Designing a nanobody against an HxlR-type helix-turn-helix protein

The chemical problem at this site was to satisfy two kinds of surface at once. An acidic stretch, running from a helix into a loop, lay beside a largely nonpolar helical patch flanked by an arginine and a glutamine. The target was an HTH hxlR-type domain-containing protein from Candidatus Saccharibacteria, possibly a single domain of it, and the binder was a 117-residue nanobody. Nothing was measured experimentally; all structures and binding effects were computational predictions.

Target sequence: MSMCDSFKNDPKFKEALRVVGDFWTLRIIAALENEDLRFCGIERALTDSNPATLTNRLKKLEEHKIVARREDNGDTVYTLTRHGAALLPIVQQVHQFTQEV

Starting nanobody: EVQLVESGGGLVQPGGSLRLSCVGSGRTFWRFLVGWYRQAPGQEPEFLARINSFLTAEYADSVKGRFTISRDLAKSTVYLQMDYLKPEDTAVYYCNAVDERRGIDAWGQGTQVTVSS

Predicted structure:
């Protein structure tokens, strides 16, 4: 939908940008694309992460209902929600942007 | 497991349009590679289109330019927009969902599309 001054100043859109524009958000979403992972699995997938930063970011993504925790054989794992999975096309576009030049 | 429910079929005149829907069950339906196939009586199933979780689509040559697959990841729904329908498009249309990592290959019950005057 394209309208003059419509969505770019919308508070919901601006909040989404704060979440999506974070260095870790799309990277965490990409890490969870194929499989639910424990914390250590996400940490291993994001080799430049530290536990404190990753913990804080995962908590924020849970608050925005982008990721969820669930129990799997006594382990806590993180999974993308359907809401969070809707961001996967953005991950693809960012990746494709890096394939130019 | 995953269950698929197709809808949107019916009777339409040649040159008309229909939009099919496939609603998938399960928490991780968004991970599935989802596609549309059709089968006319006495014929082998024919692949039409498929779409992944990144919204990348692939089409059979026979329907390129007339059919469009799309997907709403949050609503667990995949659509097939069919334009410029011909009598030869008459068939039962099936939704298929595949998760190769888990060995899942699921099919819906189908929806009838009939194109006639």
């Amino acid at each position: 939908m394209s309208m003059c001054d419509s969505f770019k100043n919308d508070p919901k859109f601006k909040e989404a940008l704060r979440v999506v524009g974070d260095f870790w958000t799309l990277r965490i979403i990409a890490a969870l694309e194929n499989e639910d992972l424990r914390f250590c699995g996400i940490e291993r997938a994001l080799t430049d992460s530290n536990p404190a930063t990753l913990t804080n970011r995962l908590k924020k993504l849970e608050e925005h209902k982008i990721v969820a925790r669930r129990e799997d054989n006594g382990d806590t794992v993180y999974t993308l929600t359907r809401h969070g999975a809707a961001l996967l096309p953005i991950v693809q576009q960012v990746h494709q942007f890096t394939q130019e030049v | 497991e995953v269950q698929l429910v197709e809808s949107g079929g019916g009777l339409v005149q040649p040159g008309g349009s229909l939009r099919l829907s496939c609603v998938g069950s399960g928490r991780t339906f968004w991970r599935f590679l989802v596609g549309w196939y059709r089968q006319a009586p006495g014929q082998e199933p024919e692949f039409l289109a498929r779409i992944n979780s990144f919204l990348t689509a692939e089409y059979a040559d026979s329907v390129k330019g007339r059919f469009t697959i799309s997907r709403d990841l949050a609503k667990s729904t995949v659509y097939l927009q069919m334009d410029y329908l011909k009598p030869e498009d008459t068939a039962v249309y099936y939704c298929n969902a595949v998760d190769e990592r888990r060995g899942i290959d699921a099919w819906g019950q189908g929806t009838q599309v009939t194109v006639s005057s």

Numbering ran sequentially along each chain, without an antibody scheme. At the outset, the binder's CDR1 spanned the acidic stretch (target E33 to D36) and the nonpolar patch (target L80, A85 and L88). CDR2 reached toward target L88, P89 and Q92, while CDR3 met target N34 and E35. Every design carried a pair of binder mutations and was compared with the current lead, initially the starting nanobody.

1. With W30R in CDR1 and R101H in CDR3, the complex was predicted to form less readily. W30 had rested against target E33, L80, R82, A85 and L88, and R101 had formed a salt bridge with target E35. The variant could not be placed reliably, but a charge on a mostly nonpolar patch and a largely neutral histidine beside an acid were both plausible liabilities.

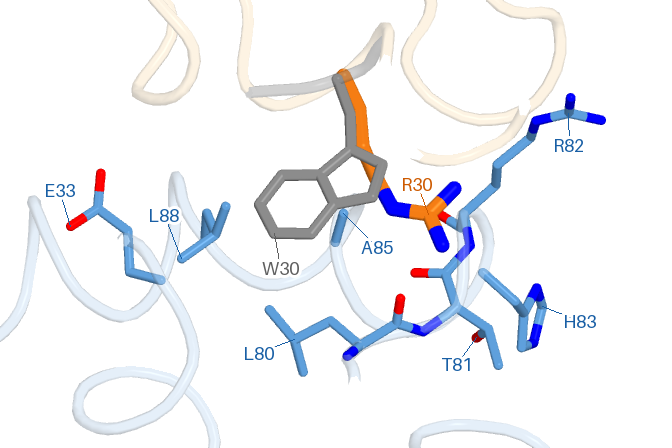
W30R laid onto the earlier pose near target L80, A85 and L88, with the old side chain gray, the new one orange and target residues blue. Only one of the repeated predictions is pictured each time, with dashes for its possible hydrogen bonds; a bond that most other predictions lack is treated as absent in the text.

2. The R31H, R101Q variant was predicted to bind more weakly than the current lead. In CDR1, R31 had hydrogen-bonded to the backbone of target L32, E33 and E35 and paired with D36. No dependable structure emerged. Histidine lacks arginine's reach and glutamine its charge, so both mutations probably gave up attraction to the acidic loop.

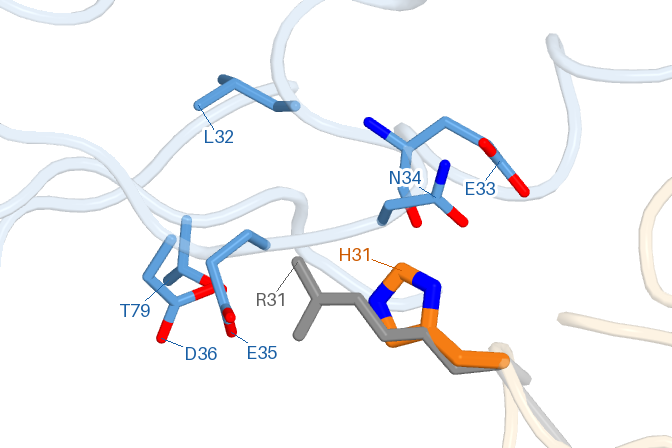
R31H laid onto the earlier pose beside target L32 to D36.

3. W30F with R101K gave a tighter predicted grip and became the current lead. The smaller ring kept target L80, A85 and L88 while letting go of E33 and R82. K101 preserved the salt bridge to target E35 but left N34, which gained a hydrogen bond from binder R102. A compact ring may have fitted the patch better, though neither mutation was tested alone.

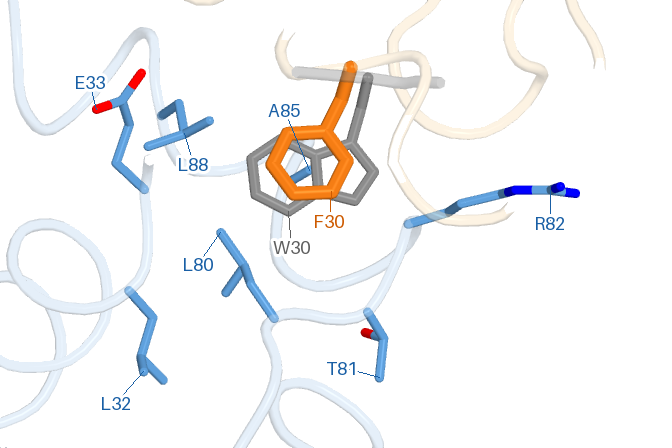
W30F among target L80, A85 and L88.

4. When CDR2 underwent S53H and F54A, the complex was predicted to form far less readily. S53 had hydrogen-bonded to target E33, and F54 had lain against E33, L88 and Q92. The new arrangement was uncertain, but histidine may have crowded a close polar contact, while alanine removed most of the neighboring nonpolar surface.

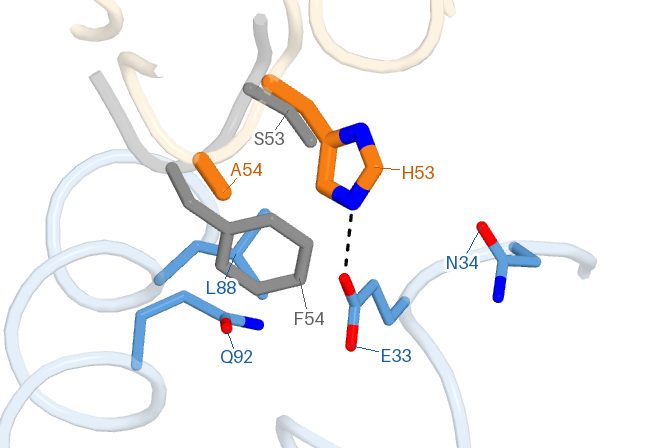
S53H and F54A near target E33, L88 and Q92.

5. Against the current lead, the F30L, L55Y variant was expected to bind much more weakly and had no trustworthy placement. F30 had covered target L80, A85 and L88, and L55 in CDR2 had touched P89. Leucine stayed greasy but lacked the flat ring, while tyrosine added bulk next to the proline; either could have spoiled the fit.

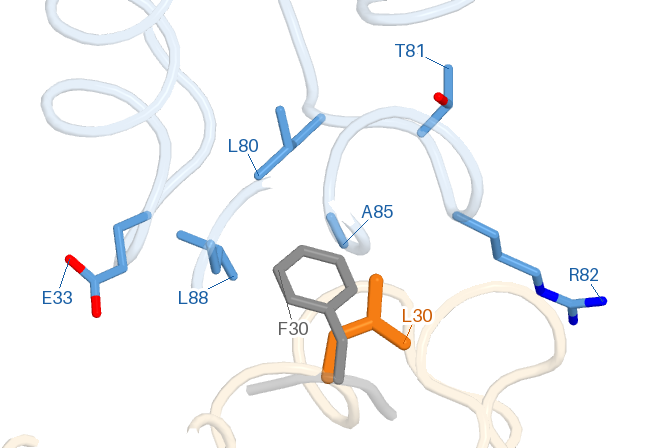
F30L beside target L80, A85 and L88.

6. The modelled grip of the R27K, R102Y variant was far looser. In CDR1, R27 had paired with target D36 and hydrogen-bonded to T79, though it also lay against the like-charged R70. R102 had hydrogen-bonded to target N34, including its backbone. The variant's position was unresolved, but lysine presumably kept the repulsion with fewer hydrogen-bonding options, and tyrosine removed a positive charge near the acidic loop.

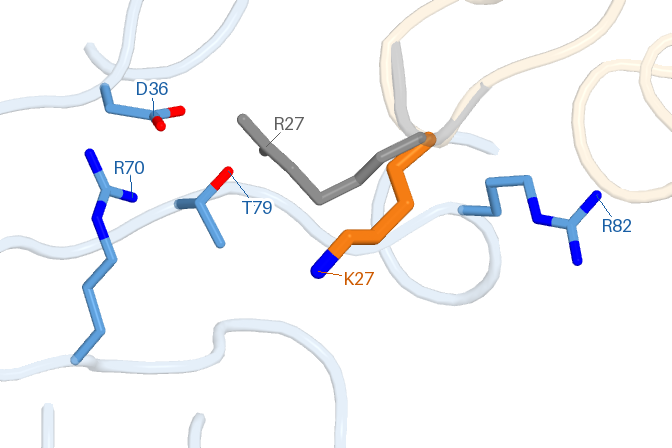
R27K near target D36, R70 and T79.

7. With F54Y and K101D, the complex was computed to form much less readily, and no convincing geometry was found. Tyrosine only added a hydroxyl to the ring facing target E33, L88 and Q92. Aspartate, however, put a negative charge where lysine had paired with target E35, making that reversal the likelier culprit.

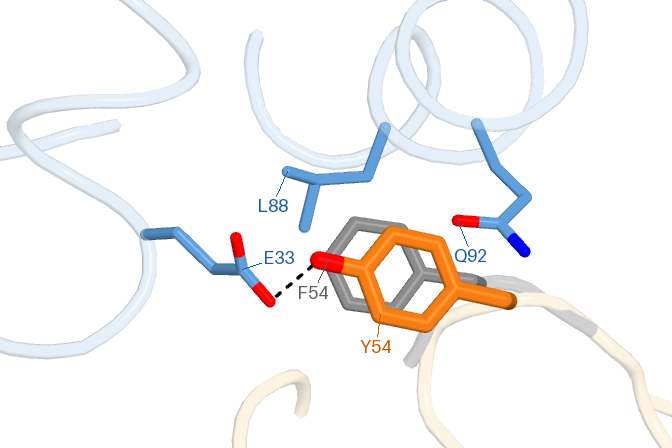
F54Y beside target E33, L88 and Q92.

8. The R31Y, R102W variant was predicted to bind far more weakly than the current lead. Both arginines had donated hydrogen bonds to the target's backbone, R31 around E33 and R102 at N34, and R31 had also paired with D36. The contacts could not be modelled with confidence, but neutral, bulky rings seemed poor substitutes along an acidic loop.

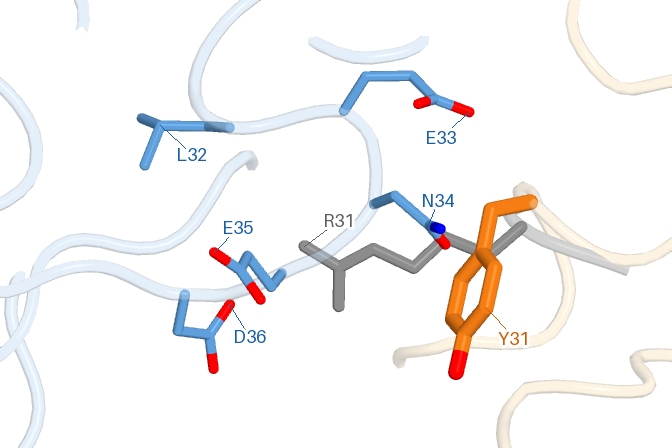
R31Y laid onto the earlier pose beside target L32 to D36.

9. S53L with K101H left the predicted grip much looser and the binder without a well-defined position. Leucine could not reproduce serine's side-chain hydrogen bond to target E33, and histidine was unlikely to sustain lysine's salt bridge to E35. Each mutation probably left a target carboxylate less well satisfied.

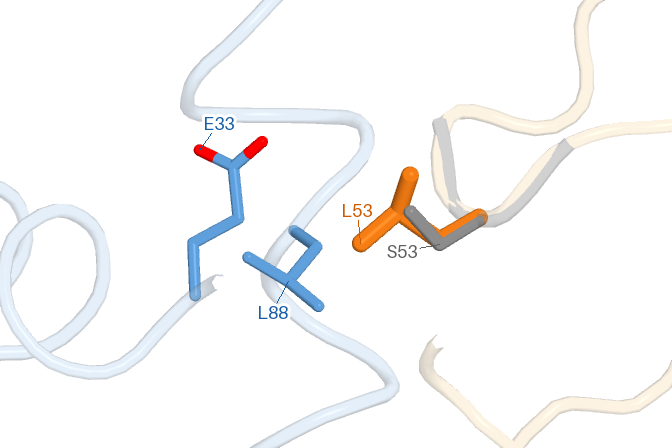
S53L near target E33 and L88.

10. When the binder took R27E and L55V, the complex was predicted to form more readily, and this became the current lead. Residue 27 changed partners, leaving target D36, T79 and the like-charged R70 for a salt bridge with R82. V55 still touched target P89. Elsewhere, S53 settled against target E33, F54 reached V91, and the backbone of framework A74 hydrogen-bonded to R82. Escaping repulsion while finding a new partner was an attractive explanation, although the smaller valine may also have helped.

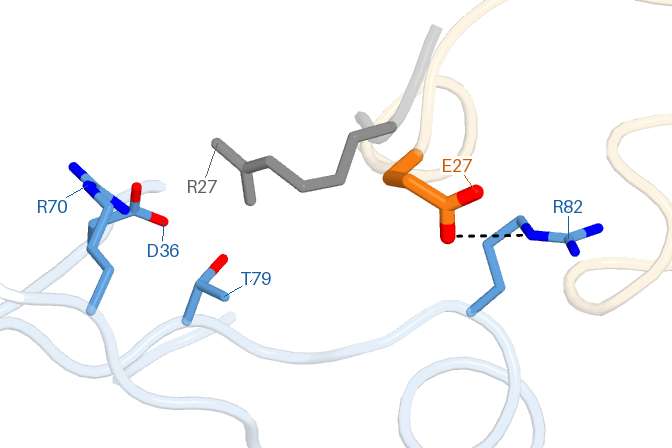
R27E among target D36, R70, T79 and R82.

11. The F30I, F54Y variant was expected to bind much more weakly than this new lead. F30 had by now been touching target R82 as well as L80, A85 and L88, while F54 spanned E33, L88, V91 and Q92. No reliable complex was obtained. Branched isoleucine may have covered the patch poorly, but the tyrosine's share could not be separated.

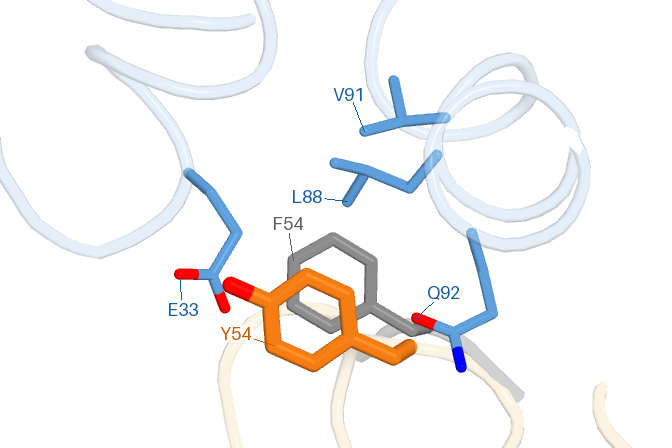
F54Y laid onto the earlier pose near target E33, L88, V91 and Q92.

12. With G26S in CDR1 and S53G, the computed grip was far looser and the placement doubtful. G26 had only grazed target R82, so its contacts explained little, though glycine may have permitted a particular loop shape. At 53, glycine removed the hydroxyl available to target E33, as histidine and leucine had done.

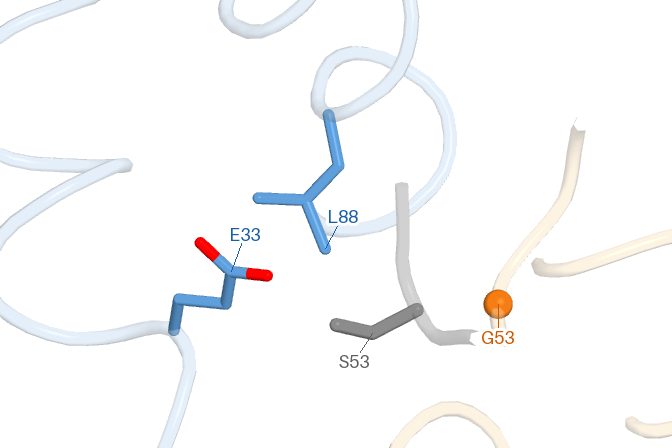
S53G near target E33 and L88.

13. F54Y with T56I, both in CDR2, yielded a complex predicted to form more readily, and it became the current lead. Y54 kept the same neighbors, target E33, L88, V91 and Q92. I56 lay against Q92, which threonine had only brushed, plausibly because of its larger nonpolar side chain. E27 gained a hydrogen bond to the backbone of target R82, while V55 lost P89. Tyrosine was evidently acceptable here, suggesting that its partner mutations had caused the earlier setbacks.

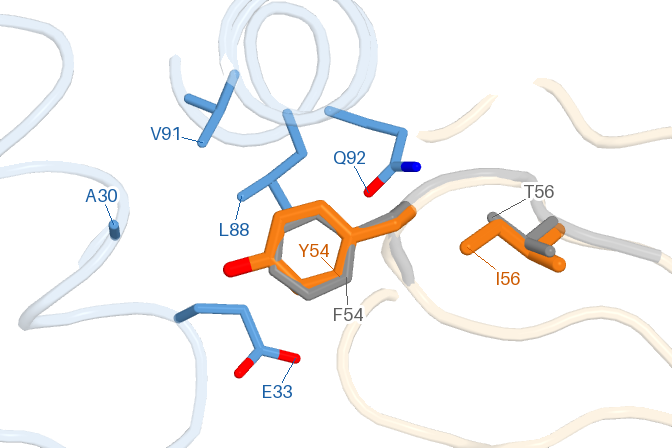
F54Y and T56I beside target E33, L88, V91 and Q92.

14. The Y54F, K101R variant was predicted to bind more weakly than the current lead. The ring retained its target neighbors, and arginine kept the salt bridge to target E35, so the contacts did not explain the decline. It fitted a preference for tyrosine at 54, lysine at 101, or both.

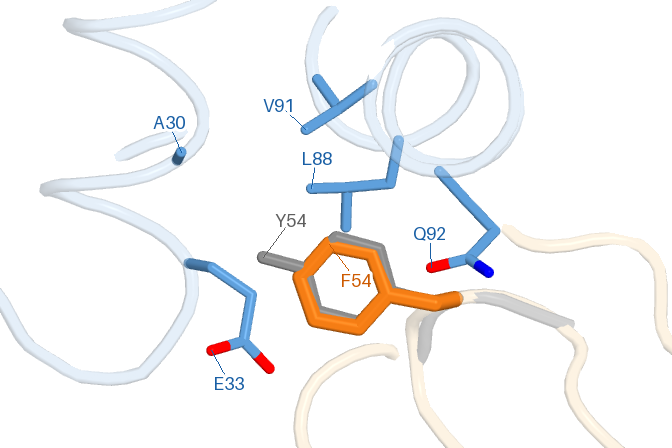
Y54F near target E33, L88, V91 and Q92.

15. The predicted grip of the Y54F, I56Y variant was much looser. F54 again kept its neighbors, but Y56 scarcely reached target Q92. V55 regained target P89, while E27 lost its hydrogen bond to the R82 backbone and F30 lost touch with R82. A ring at 56 may have shifted the binder, although the missing hydroxyl at 54 could also have mattered.

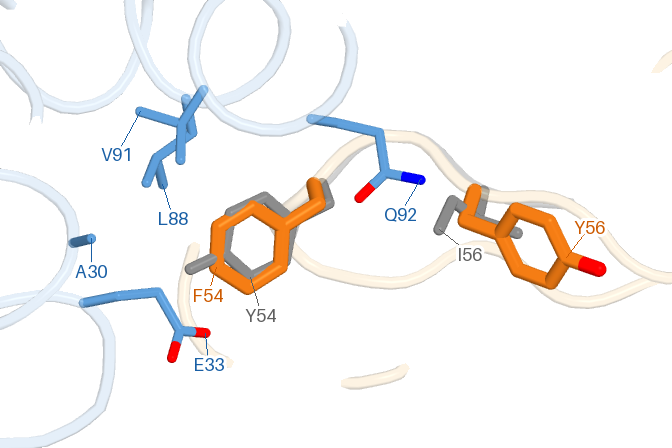
Y54F and I56Y near target L88, V91 and Q92.

16. With E27D and F30M, the complex was expected to form far less readily, and its structure remained uncertain. Aspartate kept the charge but may have been too short to engage target R82 as glutamate had. Flexible methionine, like leucine and isoleucine before it, offered no ring to target L80, A85 and L88.

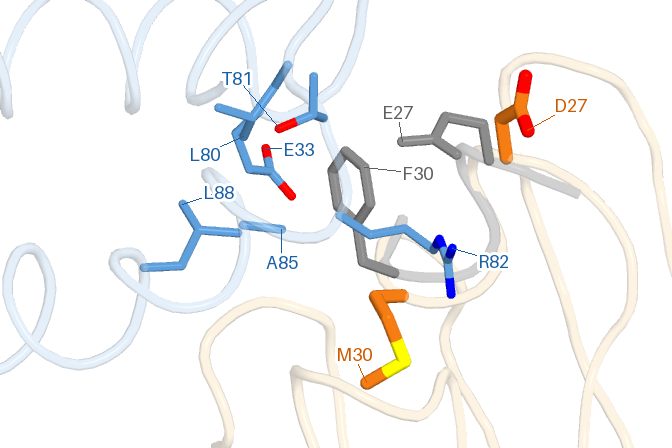
F30M and E27D laid onto the earlier pose near target L80, R82, A85 and L88.

17. The Y54G, R102S variant was predicted to bind far more weakly than the current lead, with no credible placement. Glycine removed the whole side chain facing target E33, L88, V91 and Q92, and serine was probably too short to replace arginine's hydrogen bond to the N34 backbone.

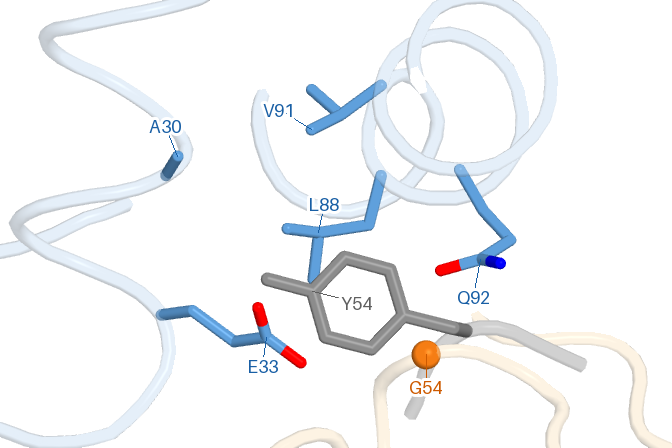
Y54G near target E33, L88, V91 and Q92.

Design 13 was therefore the best overall, carrying R27E, W30F, F54Y, L55V, T56I and R101K. It was predicted to bind far better than the starting nanobody, with moderate confidence in the modelled interface.

Final nanobody: EVQLVESGGGLVQPGGSLRLSCVGSGETFFRFLVGWYRQAPGQEPEFLARINSYVIAEYADSVKGRFTISRDLAKSTVYLQMDYLKPEDTAVYYCNAVDEKRGIDAWGQGTQVTVSS

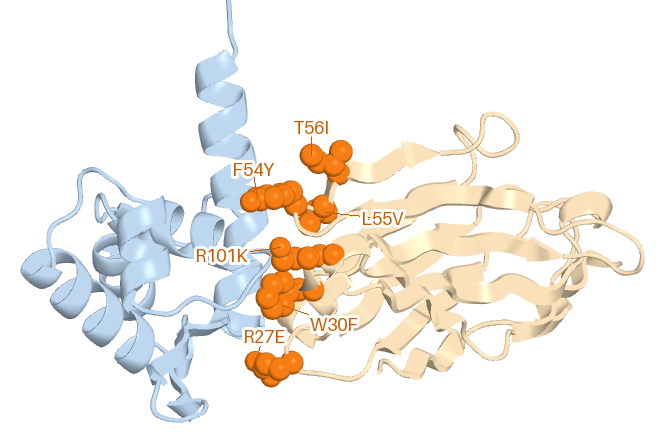
The final complex, with the target pale blue, the binder pale orange and side chains that differ from the start as orange spheres.

What did this target want? Because mutations came in pairs, each preference remained an inference. Along the acidic stretch, the predictions favored positive charges and hydrogen-bond donors on the binder: R31 for the target backbone and D36, K101 for E35, R102 for the N34 backbone, and a small hydroxyl, S53, for E33. Toward target R82, they favored the opposite charge, with glutamate's reach at position 27.

Across the nonpolar patch, they favored phenylalanine at 30 over target L80, A85 and L88, tyrosine at 54 over L88 and V91, and isoleucine at 56 against Q92. Framework L73 lay against target A85, A86 and P89, and A74 bonded to R82, though neither was varied. The predictions argued against losing the rings at 30 and 54, replacing S53, adding an aromatic ring at 55 or 56, and putting neutral or acidic side chains in place of the positive charges facing the acidic loop.